Biochemist: The target is a DUF86 domain-containing protein from Bacteroidales.

Target sequence: MESTLKEEILDKFLQLSESISIIEDRCKNIQNVDDFLLSPWGMTVLDACIMRIQVIGETIKAIDDKTQRSFFKDYPQVPWAKVIGLRNIISHEYANIDYEIIWVVITKHLPPLKETVENIIKDLS

Starting minibinder sequence: SKARRLAEILNLLWDYGFKLARLKRQLARSSSEKERAELRRQIAETVAIIFYLAREVIRVEAEQ

Modelled complex:
């Protein structure tokens, strides 16, 4: 892989790791799905997480496009197309409906994604 | 193996998450009371499956 492309991709993966860490930090006091709805603060956390998850999807799509959809073939443990697709299923317009999806993403899908992102960073460094 | 079982459950969680989003969009666009009642039923069932699978992730992670 060309050195300049490798540096650009590494920077994007560092941004991904940071975005996931921010979500984890903001949600560290959220212990169940209903905590998002108990107060205006919980709903503010939900909205912020939605925005970060959409950025994650956009960043992964940009990497996939830049590498002509070849880079993620080496990391098949993550369903990258599904992660990219989060942009299409997350809607704060349906707040009562979307909080279940956001909770599952944060608690079940982001941890294994973060693990793979960290391994990719190590591989590119 | 534990890793394969977790991957299978996570894949199901992905698929049911997308299904839930699709059902909610369909409900938002529907004006038929019969269709809306059926969509609400499917949404409730899908949510129950999602929470069951999320608990299964925890259970499998805790196994030896």
């Amino acid at each position: 892989m060309e050195s300049t492309l490798k540096e650009e991709i590494l920077d994007k993966f560092l941004q991904l790791s940071e975005s996931i860490s921010i979500i984890e930090d903001r949600c560290k006091n959220i212990q169940n799905v209903d905590d998002f709805l108990l107060s205006p603060w919980g709903m503010t956390v939900l909205d912020a997480c939605i925005m970060r998850i959409q950025v994650i999807g956009e960043t992964i799509k940009a990497i996939d496009d830049k590498t002509q959809r070849s880079f993620f073939k080496d990391y098949p443990q993550v369903p990258w197309a599904k992660v990219i697709g989060l942009r299409n299923i997350i809607s704060h317009e349906y707040a009562n409906i979307d909080y279940e999806i956001i909770w599952v993403v944060i608690t079940k899908h982001l941890p294994p994604l973060k693990e793979t992102v960290e391994n990719i960073i190590k591989d590119l460094s | 193996s534990k890793a394969r079982r977790l991957a299978e459950i996570l894949n199901l969680l992905w698929d049911y998450g997308f299904k839930l989003a699709r059902l909610k969009r369909q409900l938002a666009r529907s004006s038929s009371e019969k269709e809306r009642a059926e969509l609400r039923r499917q949404i409730a069932e899908t949510v129950a499956i999602i929470f069951y699978l999320a608990r299964e992730v925890i259970r499998v992670e805790a196994e030896q």

Structural biologist: Every structure and effect described here is a computed prediction, not a measurement.

Biochemist: Up, down or flat: where does the binder mutation G17L send predicted binding?

Structural biologist: Far down. Binder G17, in helix 1, just grazes target I101, and with leucine there is no reliable bound structure. The helix probably lies too close to the target to admit a bulky side chain.

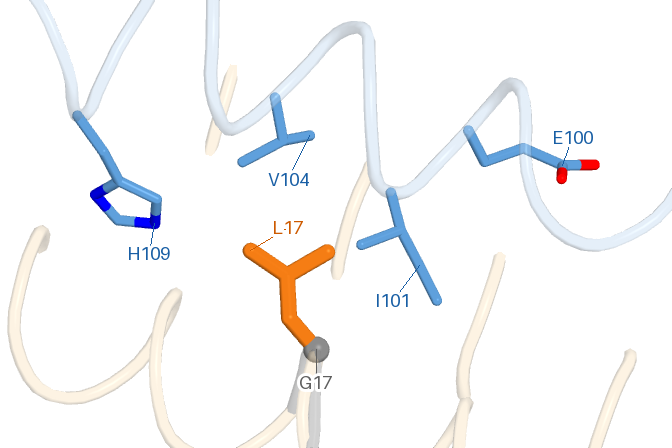
G17L overlaid on the starting pose, with the old side chain gray, the new one orange, and target E100, I101, V104 and H109 blue. These views use one predicted model apiece and draw its polar contacts as dashes; the text goes by what most predictions agree on, which may be fewer bonds.

Biochemist: Is W14Y+V47R+F51R likely to gain or lose affinity?

Structural biologist: Likely to lose a great deal. Binder W14 nestles among five target residues, while V47 brushes target E100 and F51 rests on target V33. The variant cannot be placed confidently, and by itself it doesn't show which mutation is responsible.

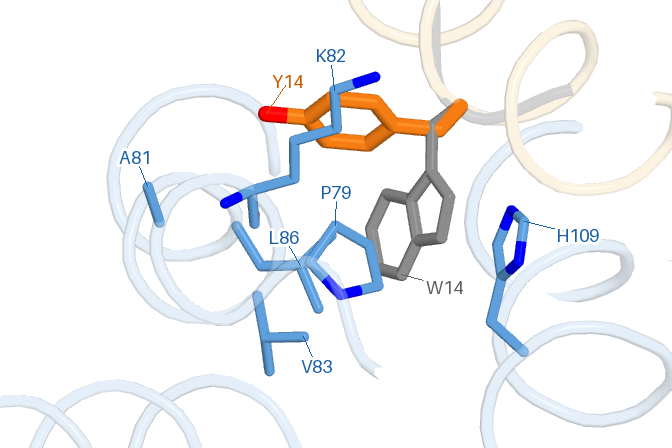
W14Y overlaid on the starting pose, near target P79, K82, V83, L86 and H109.

Biochemist: Tell me whether N11W+I50V+A54E improves affinity.

Structural biologist: No, predicted affinity drops sharply. The original residues only skim target K82, V104 and K108, respectively, yet the variant has no convincing docking. Such light contacts don't explain the loss.

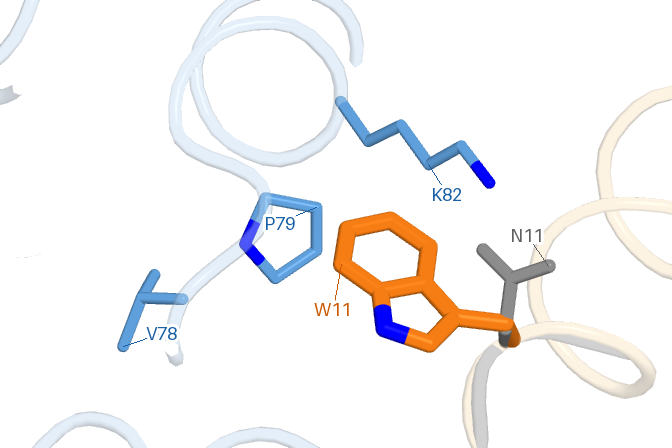
N11W overlaid on the starting pose, near target V78, P79 and K82.

Biochemist: Would I regret ordering W14Y alone?

Structural biologist: Probably; predicted binding gets much worse. The tryptophan packs against target P79, K82, V83, L86 and H109, and hydrogen-bonds to H109. Tyrosine gives no dependable complex here, perhaps because this design relies on the larger ring.

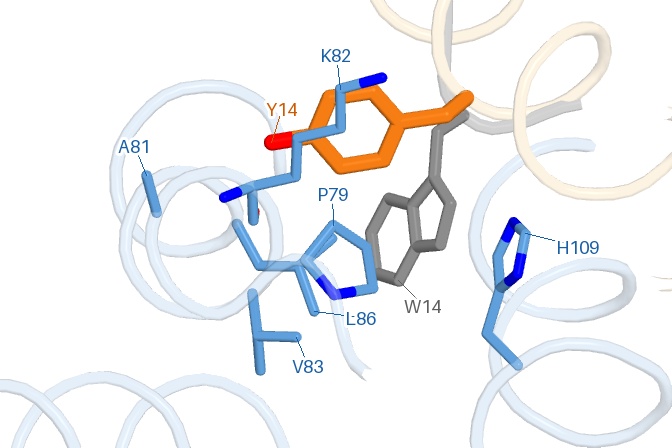
W14Y overlaid on the starting pose, among target P79, A81, K82, V83, L86 and H109.

Biochemist: Your verdict on L10R+V47R+F51R: help, hindrance or neither?

Structural biologist: A large predicted help. Binder L10 leans on target K108, whereas R10 hydrogen-bonds to that residue's backbone and reaches target P112. In helix 2, R47 turns a faint contact into salt bridges with target D98 and E100. R51 gives up phenylalanine's contact with target V33 and also pairs with E100, which loses its bridge to binder K24.

Positive charges plausibly suit this acidic patch, though no single mutation can take the credit. All three carry forward in the template, the design against which variants are compared.

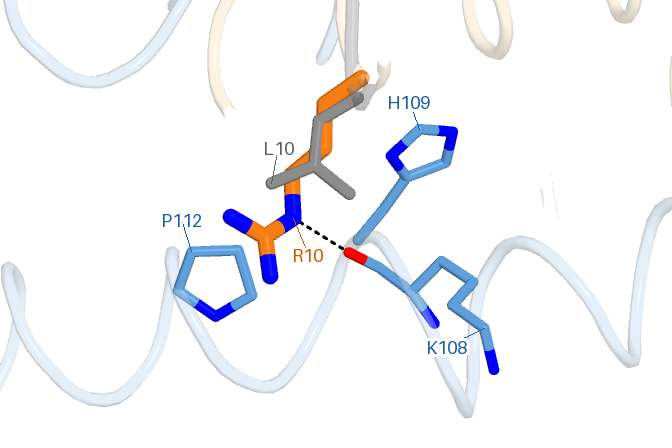
L10R beside target K108, H109 and P112.

Biochemist: Does L13E make the association more or less stable?

Structural biologist: Far less stable, as modelled. Binder L13 lies against target V104 and K108, and glutamate leaves no trustworthy pose. Burying a charge beside valine probably costs too much, even with a lysine nearby.

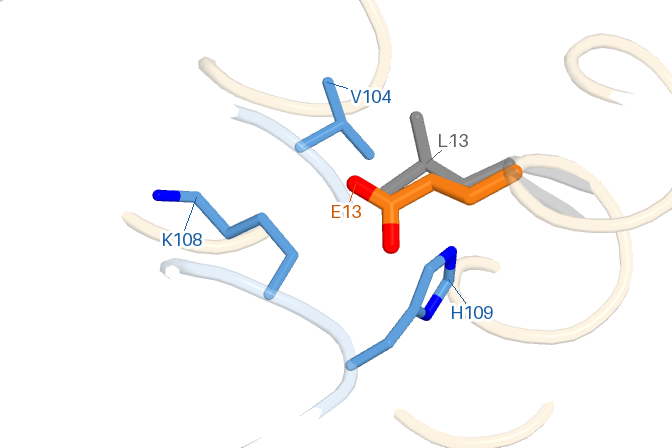
L13E overlaid on the template's pose, near target V104, K108 and H109.

Biochemist: Up, down or flat for R10T?

Structural biologist: Predicted binding goes far down. The template's arginine reaches target P112 and the K108 backbone, while the variant's placement is uncertain. Short, branched threonine may both lack reach and suit the helix poorly.

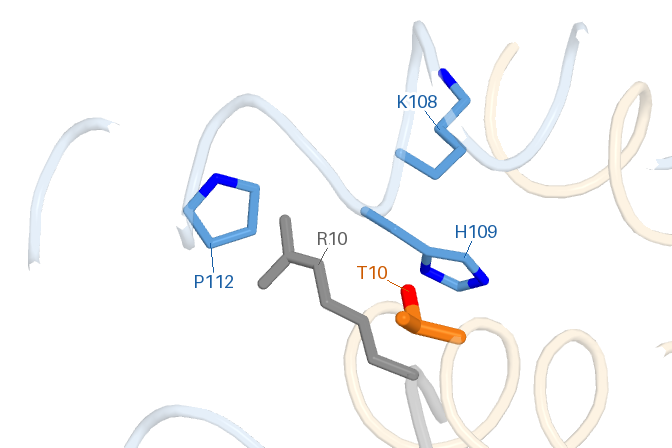
R10T beside target K108, H109 and P112.

Biochemist: Should W14D gain or lose affinity?

Structural biologist: It is expected to lose heavily. The template's tryptophan fills a largely nonpolar site that includes target V83, L86 and I89. Aspartate yields no credible complex, presumably being too small and too charged for that surface.

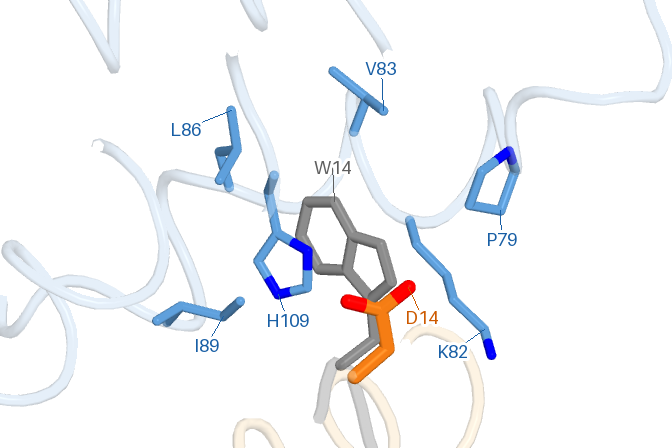
W14D overlaid on the template's pose, among target P79, K82, V83, L86, I89 and H109.

Biochemist: Does D15S improve affinity?

Structural biologist: No, computed affinity drops steeply. Binder D15 forms a salt bridge with target K82, which neutral serine hardly reaches. That charge pair appears important, perhaps also positioning the lysine against binder W14 and F18.

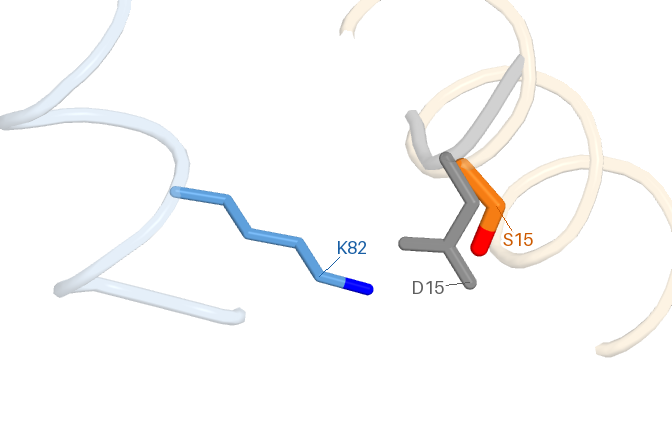
D15S beside target K82.

Biochemist: Is R10W+W14Y+R25F an order I'd regret?

Structural biologist: Probably; modelled binding is much worse. In the template, these positions hydrogen-bond to the target's K108 backbone, H109 and N88 backbone, respectively. No clear binding arrangement emerges for the variant. Disrupting those bonds could be why, but the effects can't be separated.

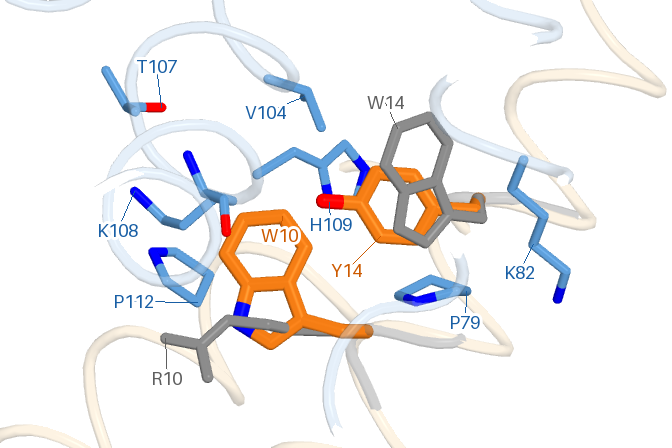
W14Y and R10W overlaid on the template's pose, near target P79, K82, K108, H109 and P112.

Biochemist: Is F18W a help, a hindrance or neither?

Structural biologist: A major hindrance to predicted binding. Both rings sit against target K82 and G85, but tryptophan meets N88 where phenylalanine meets I89. Exchanging a hydrophobic partner for a polar one may account for the loss.

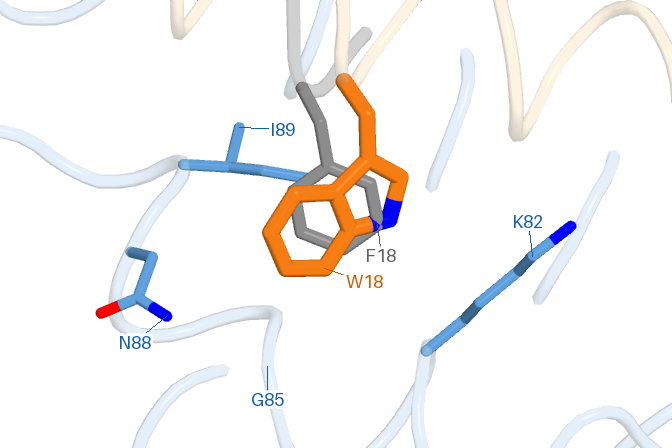
F18W beside target K82, G85, N88 and I89.

Biochemist: Does A28S change the stability of the association?

Structural biologist: No, predicted stability is about the same. Alanine grazes target N96 and serine grazes target E93, so the added hydroxyl seems to find no firm partner. The template keeps alanine.

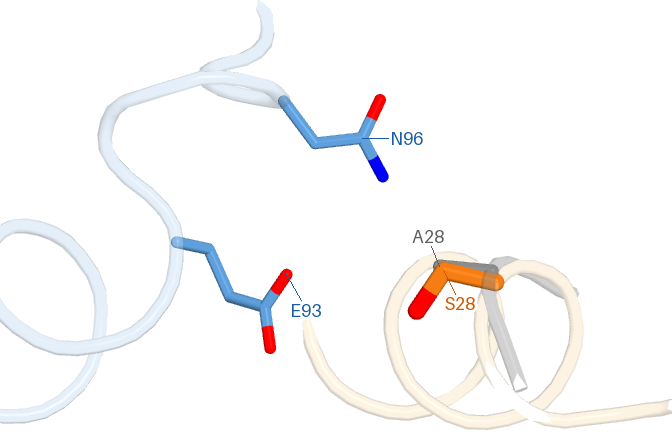
A28S beside target E93 and N96.

Biochemist: Up, down or flat for W14Y+K24Y+V57D?

Structural biologist: About flat in the prediction, so the template stays. Binder Y14 keeps most of tryptophan's packing but loses target I89 and the hydrogen bond to H109. Y24 hydrogen-bonds to target D98, replacing lysine's salt bridge there and its bond to the target's N96 backbone. D57 adds a salt bridge to its packing against target K108.

Elsewhere, binder R51 gains packing against target E100, R10 loses its backbone bond and its contact with target P112, and I58 leaves target K108. Gains may offset losses. Tyrosine at 14 is thus tolerated in this setting, though what permits it is unclear.

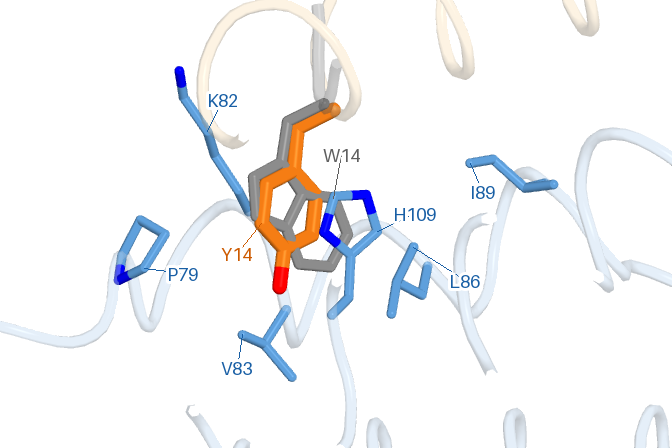
W14Y among target P79, K82, V83, L86, I89 and H109.

Biochemist: Is G17F likely to gain or lose affinity?

Structural biologist: Likely to lose a lot. Glycine lightly contacts target I89 and I101, and phenylalanine leaves the binder without a reliable placement. As with leucine, crowding is the probable cause.

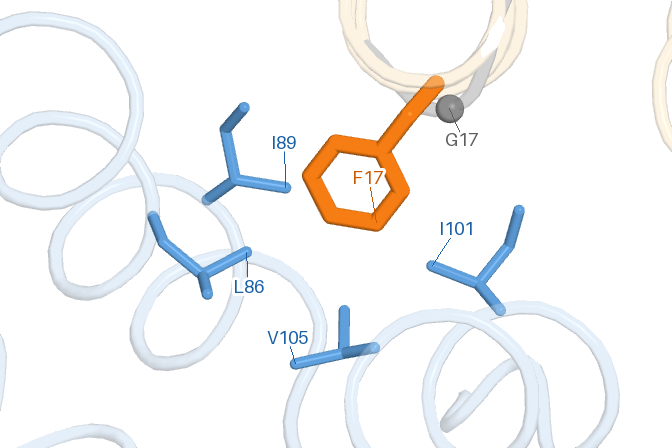
G17F overlaid on the template's pose, near target L86, I89, I101 and V105.

Biochemist: Tell me whether I58D improves affinity.

Structural biologist: Yes, predicted affinity improves. Isoleucine simply rests against target K108, while aspartate forms a salt bridge with it, apparently making better use of the lysine's charged tip. D58 joins the template.

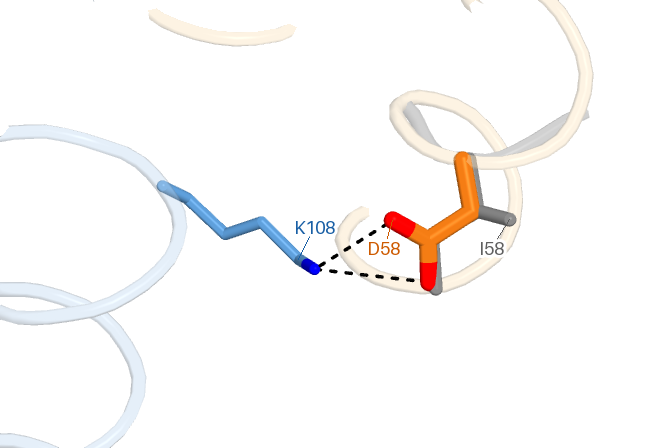
I58D beside target K108.

Biochemist: Would I regret ordering L13Y+V57E+D58Y?

Structural biologist: Probably; computed binding gets far worse. All three template residues contact target K108, and the variant has no convincing bound structure. Losing the D58 salt bridge or crowding target V104 with Y13 could contribute, but neither is isolated here.

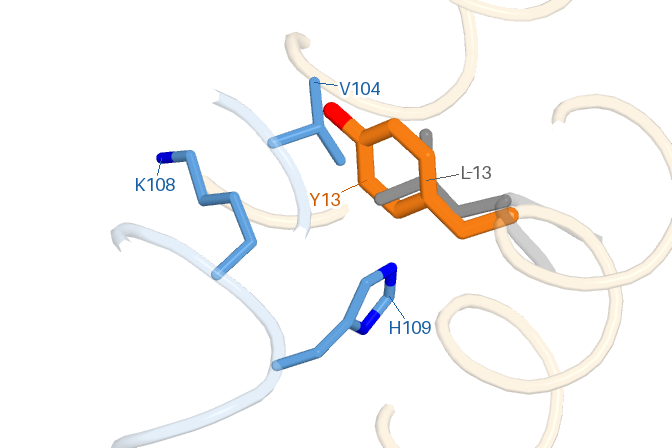
L13Y overlaid on the template's pose, near target V104, K108 and H109.

Biochemist: Which design ranks best overall?

Structural biologist: The one carrying L10R+V47R+F51R+I58D, which is predicted to bind far better than the start.

Its sequence: SKARRLAEIRNLLWDYGFKLARLKRQLARSSSEKERAELRRQIAETRAIIRYLAREVDRVEAEQ

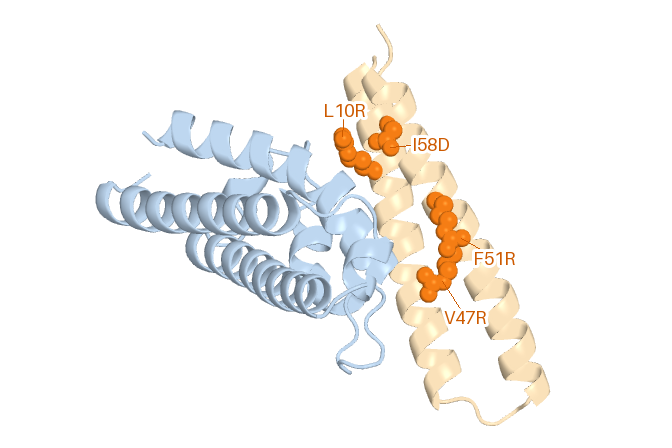
The whole final complex, with the target pale blue, the binder pale orange and side chains that differ from the start as orange spheres.

Biochemist: What does this target want from a binder?

Structural biologist: The predictions favor a hydrophobic core on binder helix 1: leucine at 13 against target V104, tryptophan at 14 between target P79, L86 and H109, and phenylalanine at 18 against target I89, with glycine at 17 leaving room. Around it they favor complementary charges, with aspartates at 15 and 58 for target K82 and K108. Arginines at 10, 47 and 51 are favored as a set, the first reaching the target's K108 backbone and the others its acidic D98 and E100 patch.

They argue against bulk at binder position 17, acidic residues at 13 or 14, tryptophan at 18, threonine at 10 and removing the charge at 15. Tyrosine at 14 is a risk whose cost depends on the rest of the binder.